The binder covers one face of a putative adenylylsulphate kinase from an unclassified Hyphomicrobium, a surface made of a short strand, nearby loops and flanking helices. The structures here are models and the outcomes are computed, so every effect on binding is a prediction.

Target sequence: MRKILIIGPPGSGKSTLARTLASKLPAVTFEGNEFAASAQLTCPIEIARHLGWVADQVAKSGQFVIANLCCETEDIRDAFQAHRSAYIIWVDRLKTASVSRFDRPPIFNIRVTMPGTPEQWASRIAIAIRRSVGAETRLCV

Starting sequence of the 84-residue minibinder: NRARRENRRRRRELERRADEEIEQDLNDEVKRFLRPLYRKILDQIFDRAERSGQPAISDKEVERLLAALQAIARRYRRRERRRR

Co-folded model of the target and the binder:
């Protein structure tokens, strides 16, 4: 799976993790807020649907794609994955949950928590993603 | 070195073909979305390769990437027509 979605509430460190991960797993990256502004989209579901589809096209070329997008609700995450599933990284590093309107995802691949640096987490995630791609190749034989 | 020269050649070819795709039947609003999008994608792939001196993408990946850019253009061309 080459489409990667980094989710979490505002200020959780999604953008930092995306940049750090891209240095270890060469990828095309999309900042969700920049994409939304460029596409003149304001609805979260529309943003996710469009960005998820664009990411699918780039991933079909053989590139890894990392998109960071808050995705406060599961409906938004589903819209990002409308045509193809993503490897979901949940950044759960905020000290207080009461500030967040972020629904906990029922489905994810990796939960990033408070212990560890972004560098340490990016290294672990890159290994896990490469193993996931290797497993998919074997299953297709 | 040879890898950097080949990467620069492939980059110019992809940029030229992407520009040709954008300049066909697209209006200015769609071009304003597609140009920076295409530039971001190509820059991230090829700037990384320039720094490392390794091949940026294979020949098969060049053709698949062009197909991806064309699919994006077709979708946003259709979206703009419906908005009119």

The binder's second helix lies along target Val28 to Phe30 and reaches target Phe35, Ser38 and Ala39. Its third helix follows the target helix running from His50 to Ser61. All replacements are in the binder, and each round is compared with the working design, the best so far, which is initially the starting sequence.

Once p.Leu65His/p.Ala71Gly is introduced in round 1, the design is predicted to become a far weaker binder. Binder Leu65 originally rests against target Ser61, and Ala71 grazes target Trp53 and Gln57. The variant cannot be placed reliably on the target, so its contacts are unknown. Losing a hydrophobic side chain and putting flexible glycine in a helix could both contribute. The starting design is kept.

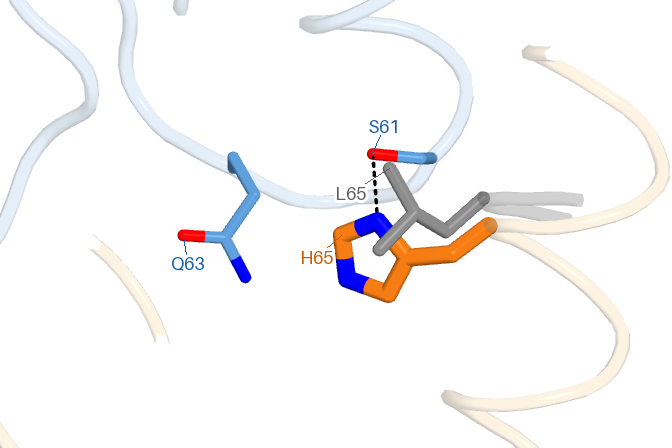
Close-up of p.Leu65His with target Ser61 and Gln63; in the close-ups, the old side chain is gray, the new one orange and target residues blue. The close-ups each come from a single predicted structure, whose polar contacts are dashed; the text follows the consensus of the predictions, so the two can differ.

Per the model, p.Pro36Arg/p.Leu65His in round 2 probably impairs recognition severely. Binder Arg36 brushes target Ser38, where proline had no stable contact, and His65 stays against target Ser61 and adds a hydrogen bond to it. These gains do not explain the decline, although histidine at 65 is now common to two large setbacks. Neither replacement is retained.

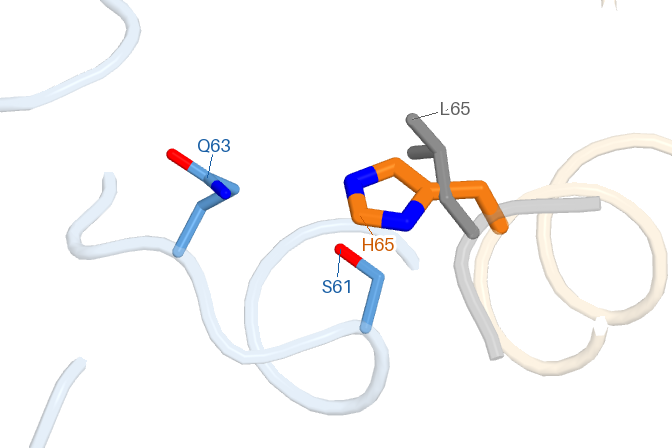
Close-up of p.Leu65His with target Ser61 and Gln63.

With p.Glu29Ala/p.Ile57Val in round 3, the binder is expected to grip about as tightly as the working design. Binder position 29 loses a glancing contact with target Gln40, while valine at 57 skims target Gln63 as isoleucine did. Both positions appear peripheral, and the working design stands.

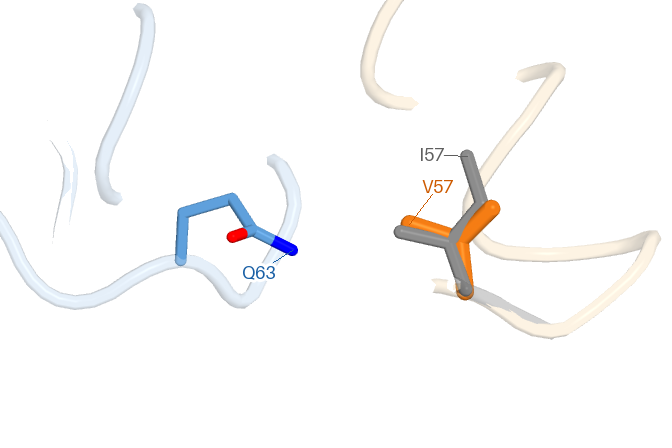
Close-up of p.Ile57Val with target Gln63.

In round 4, variant p.Arg48Asn/p.Arg75Phe is predicted to be affinity-enhancing. Binder Asn48 keeps arginine's contact with target Pro26 and adds a hydrogen bond to the backbone of target Ala27. Binder Phe75 lies against target His50 and Trp53, where arginine engaged only the tryptophan. A short amide plausibly suits the exposed loop backbone, and a phenyl ring the two aromatic side chains, but their contributions cannot be separated. Both enter the working design.

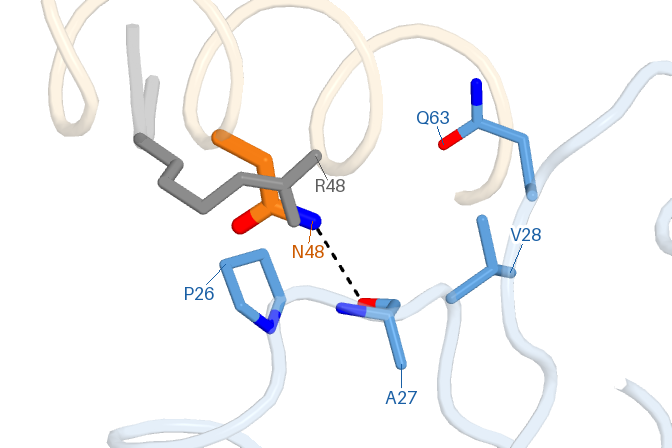
Close-up of p.Arg48Asn with target Pro26, Ala27, Val28 and Gln63.

Once p.Phe33Glu/p.Ala71Ile is introduced in round 5, the modeled interaction weakens sharply. Binder Phe33 sits against target Phe35, Ser38 and Ala39, whereas glutamate only grazes Ser38, Ala39 and Gln40. Binder Ile71 adds target Trp53 to its Gln57 contact. Trading a ring for a carboxylate beside a largely nonpolar patch is the likelier cause, and the pair is discarded.

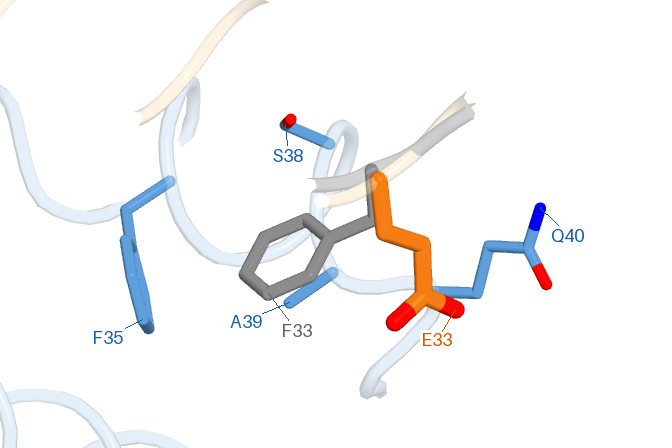
Close-up of p.Phe33Glu with target Phe35, Ser38, Ala39 and Gln40.

Round 6 introduces p.Ile45Ala/p.Phe75Leu, and the result is a weaker binder by prediction. Shortening binder Ile45 preserves its contact with target Gln63 but loses target Val28. Binder Leu75 still meets target His50 and Trp53, though without a flat aromatic face. Reduced hydrophobic coverage may outweigh new hydrogen bonds from binder Arg51 to the backbone of target Ala22 and Ser23. The working design is unchanged.

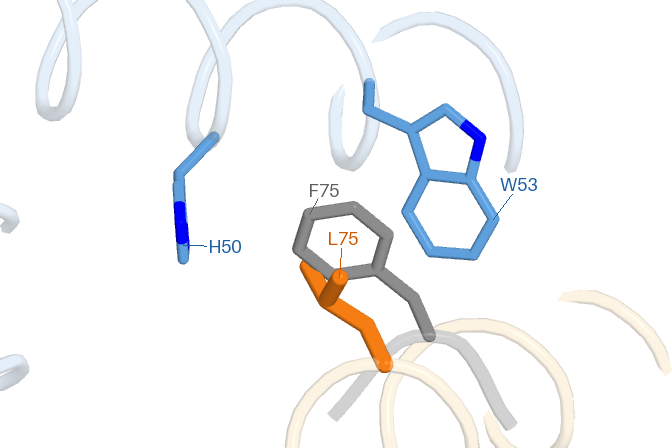
Close-up of p.Phe75Leu with target His50 and Trp53.

According to the model, p.Phe33Leu/p.Asn48Ile in round 7 probably impairs recognition. Of phenylalanine's three target partners, binder Leu33 keeps only Ala39. Binder Ile48 touches target Pro26 and Ala27, but its side chain cannot supply asparagine's hydrogen bond. Either loss could matter, and neither replacement is carried forward.

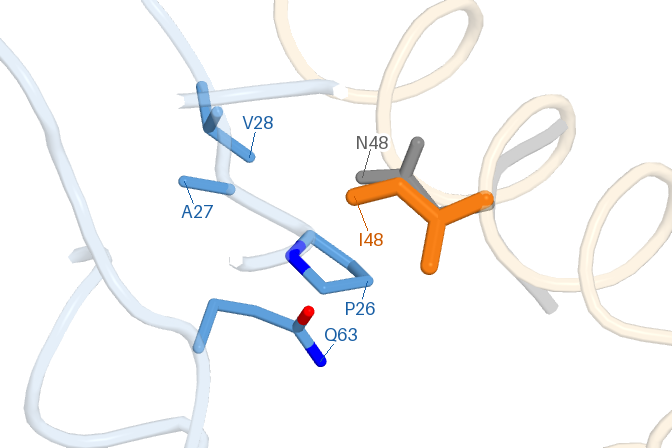
Close-up of p.Asn48Ile with target Pro26, Ala27, Val28 and Gln63.

Once p.Phe33Tyr/p.Phe75Met is made in round 8, the binder is expected to hold the target more loosely. Binder Tyr33 retains only target Ser38, suggesting that the added hydroxyl fits poorly. Binder Met75 keeps target Trp53 but leaves His50, which binder Tyr76 also releases. Both phenylalanines stay in the working design.

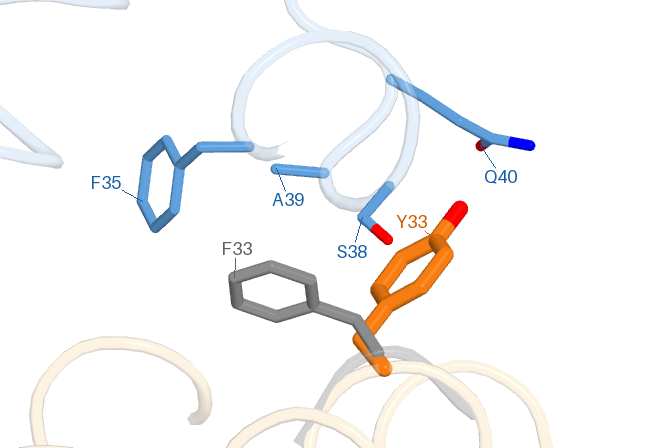
Close-up of p.Phe33Tyr with target Phe35, Ser38, Ala39 and Gln40.

Variant p.Phe33Val/p.Phe75Leu, in round 9, is computed to be affinity-lowering. Binder Val33 seems too short for the patch, missing target Phe35 and only skimming Ser38 and Ala39. Binder Leu75 again keeps both target partners of phenylalanine, but neighboring Tyr76 loses its hydrogen bond and contact with target His50. The variant is set aside.

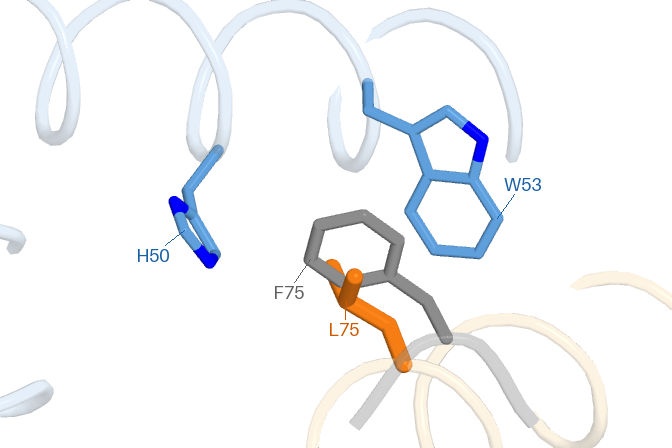
Close-up of p.Phe75Leu with target His50 and Trp53.

With p.Arg51Tyr/p.Leu65Pro in round 10, the predicted interaction weakens greatly. Binder Arg51 has no stable target contact beforehand, while Leu65 meets target Ser61, and the variant yields no dependable binding arrangement. Proline lacks the backbone amide hydrogen a helix needs, so distortion of the third helix is a reasonable suspicion. The pair is dropped.

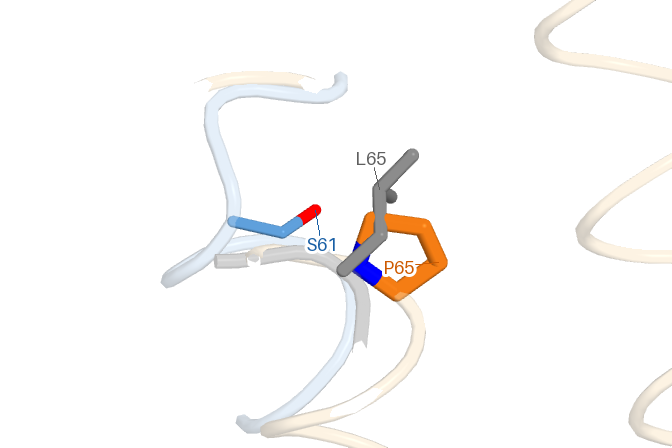
Close-up of p.Leu65Pro with target Ser61, with the variant laid onto the earlier design's pose.

Once p.Gln44Asn/p.Ala68Glu is introduced in round 11, the design becomes a weaker binder in the model. Binder Gln44 touches target Val28 and hydrogen-bonds to both the backbone and side chain of target Thr29; the shorter asparagine loses the side-chain bond. Binder Glu68 keeps alanine's contact with target Gln57 and reaches Lys60, without forming a salt bridge. Lost reach at 44 or crowding at 68 may be responsible, and neither replacement is kept.

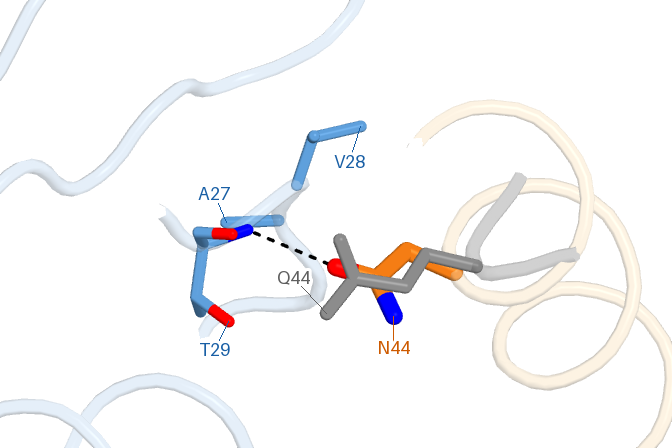
Close-up of p.Gln44Asn with target Ala27, Val28 and Thr29.

Per the model, p.Phe33Trp/p.Leu37Ile in round 12 probably impairs recognition. Despite its larger ring system, binder Trp33 retains only target Ala39. Binder Leu37 spans target Phe30 and Phe35, whereas isoleucine meets Phe35 alone. Both replacements are hydrophobic, which suggests that shape matters here as well. The working design stands.

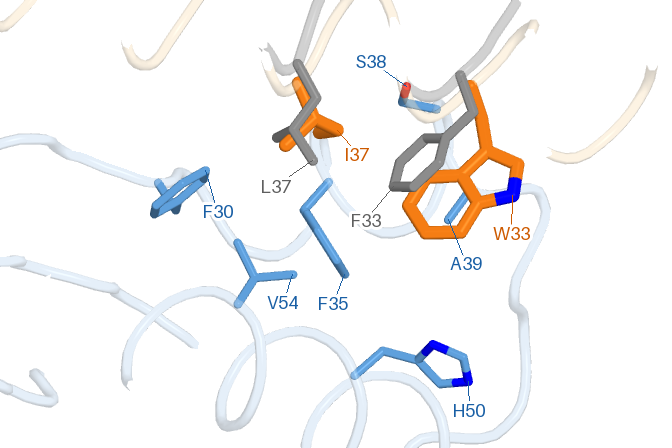
Close-up of p.Phe33Trp/p.Leu37Ile with target Phe30, Phe35, Ser38, Ala39, His50 and Val54.

After p.Lys40Tyr/p.Phe75Leu is made in round 13, the binder is expected to grip far more loosely. Binder Lys40 contacts target Phe30 and hydrogen-bonds to the Thr29 backbone. Tyrosine instead lies against target Phe30, Glu34, Phe35 and Ser38, bonding to Glu34 and the Glu31 backbone. However, the whole binder shifts: its Leu75 only brushes target His50, its Phe33 leaves target Phe35 and Ser38, and its Leu37 leaves target Phe30. The new contacts apparently come at the expense of established ones, and the variant is discarded.

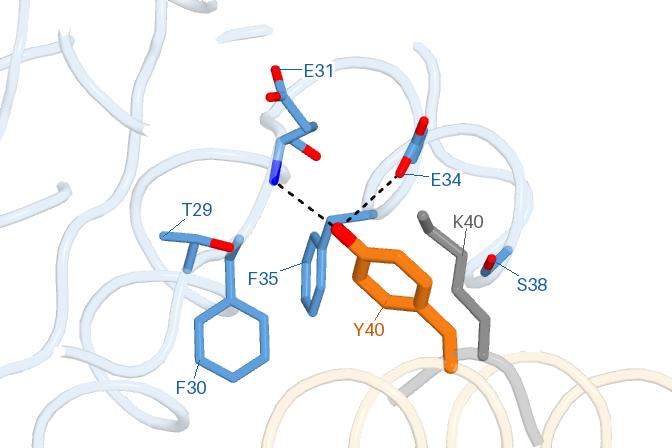
Close-up of p.Lys40Tyr with target Thr29, Phe30, Glu31, Glu34, Phe35 and Ser38, with the old binder laid onto the new pose.

In round 14, variant p.Leu37Ala/p.Ile41Met is predicted to be strongly affinity-lowering. Binder Ala37 reaches neither target Phe30 nor Phe35, and Met41 exchanges isoleucine's contacts with target Phe30 and Val58 for Val28. Both positions thus abandon target Phe30, probably hollowing out the hydrophobic center of the interface. Neither replacement is retained.

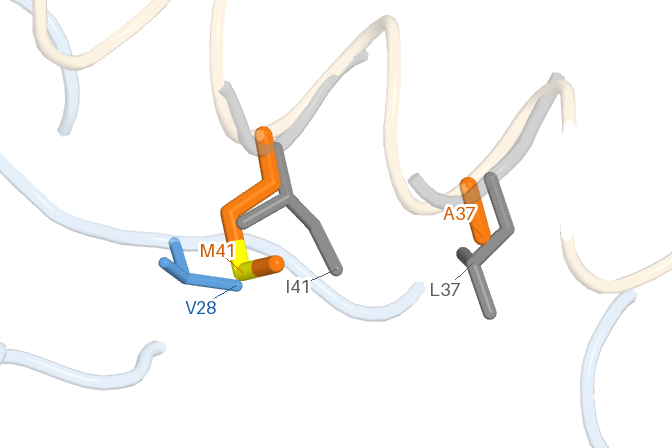
Close-up of p.Leu37Ala/p.Ile41Met with target Val28, with the old binder laid onto the new pose.

Once p.Ser52Phe/p.Arg79Trp is introduced in round 15, the modeled interaction strengthens. Binder Ser52 has no lasting target contact, but phenylalanine covers target Ser23, Lys24, Leu25 and Pro26. Binder Trp79 keeps arginine's contact with target His50 and adds Leu41. Large rings plausibly bury extra surface at opposite ends of the site, though neither can be credited alone. Both join the working design.

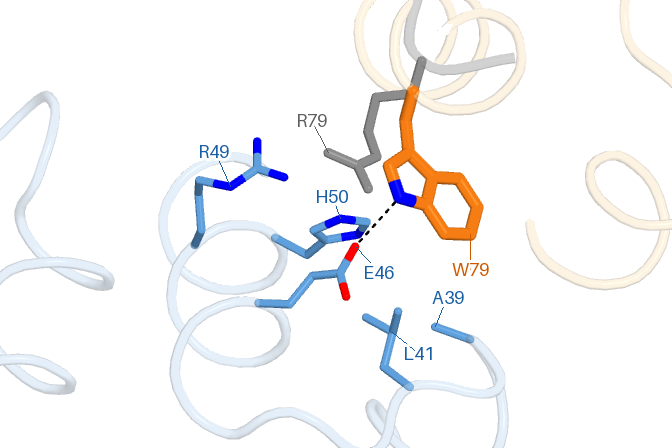
Close-up of p.Arg79Trp with target Ala39, Leu41, Glu46, Arg49 and His50.

With p.Pro36Arg/p.Tyr76Phe in round 16, the design is predicted to be neither a tighter nor a weaker binder. Unlike proline, binder Arg36 hydrogen-bonds to the side chain and backbone of target Ser38. Binder Phe76 loses tyrosine's hydrogen bond to target His50 but stays against it and gains Val54. These changes may offset each other, and the tolerance of Arg36 here points further toward His65 as the liability in round 2. The working design is unchanged.

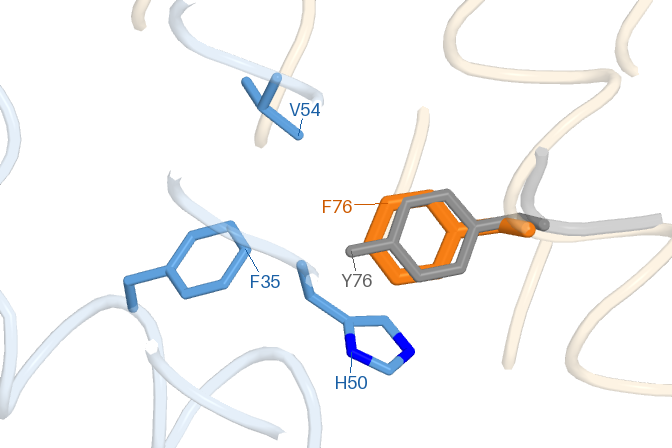
Close-up of p.Tyr76Phe with target Phe35, His50 and Val54.

Per the model, p.Gln54Leu/p.Arg84Gln in round 17 probably leaves recognition intact. Binder position 54 only skims target Pro26 with either side chain, and terminal position 84 stays clear of the target. Both loop positions seem to contribute little, and the replacements are not adopted.

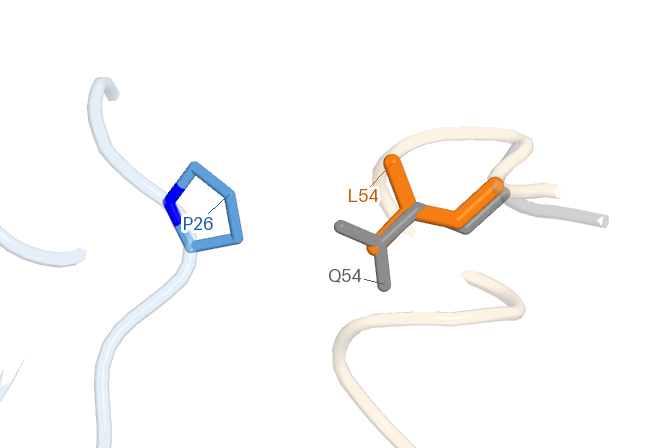
Close-up of p.Gln54Leu with target Pro26.

The best design overall is that of round 15, carrying p.Arg48Asn/p.Ser52Phe/p.Arg75Phe/p.Arg79Trp. Its interface is modeled with confidence, and it is predicted to bind better than the starting design.

Final sequence: NRARRENRRRRRELERRADEEIEQDLNDEVKRFLRPLYRKILDQIFDNAERFGQPAISDKEVERLLAALQAIARFYRRWERRRR

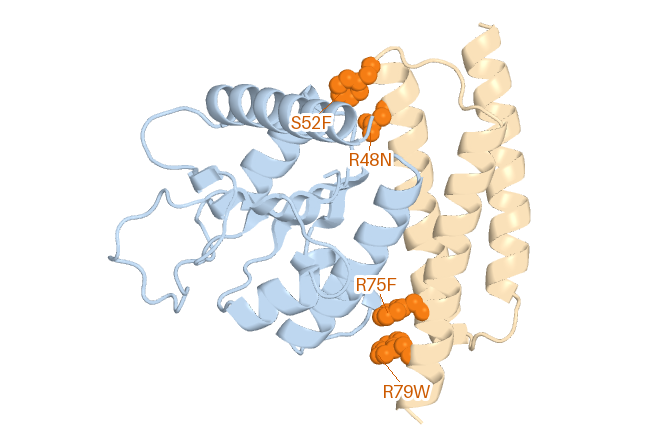
The whole final complex, with the target pale blue, the binder pale orange and the side chains that differ from the start as orange spheres.

The predictions favor a closely fitted hydrophobic center, with binder Phe33, Leu37, Ile41 and Ile45 covering target Phe35, Phe30, Val58 and Val28. Every variant with a smaller, larger, hydroxylated or charged residue at binder position 33 fares worse. Along the target strand and adjoining loop, the models prefer polar side chains of suitable length, with binder Lys40 and Gln44 bonding to target Thr29 and Asn48 to the backbone of target Ala27. Aromatic rings are favored at the ends: binder Phe52 over target Ser23 to Pro26, and binder Phe75, Trp79 and either tyrosine or phenylalanine at 76 in the region of target Leu41, His50 and Trp53.

The models argue against histidine or proline in place of binder Leu65, against shortening the central hydrophobic side chains, and against bulk at binder position 40, where added contacts accompany a displaced binder. Binder Arg82 remains near the like-charged target Arg49, a possible repulsion that no round tests. Because replacements always come in pairs, each preference for an individual residue remains an inference.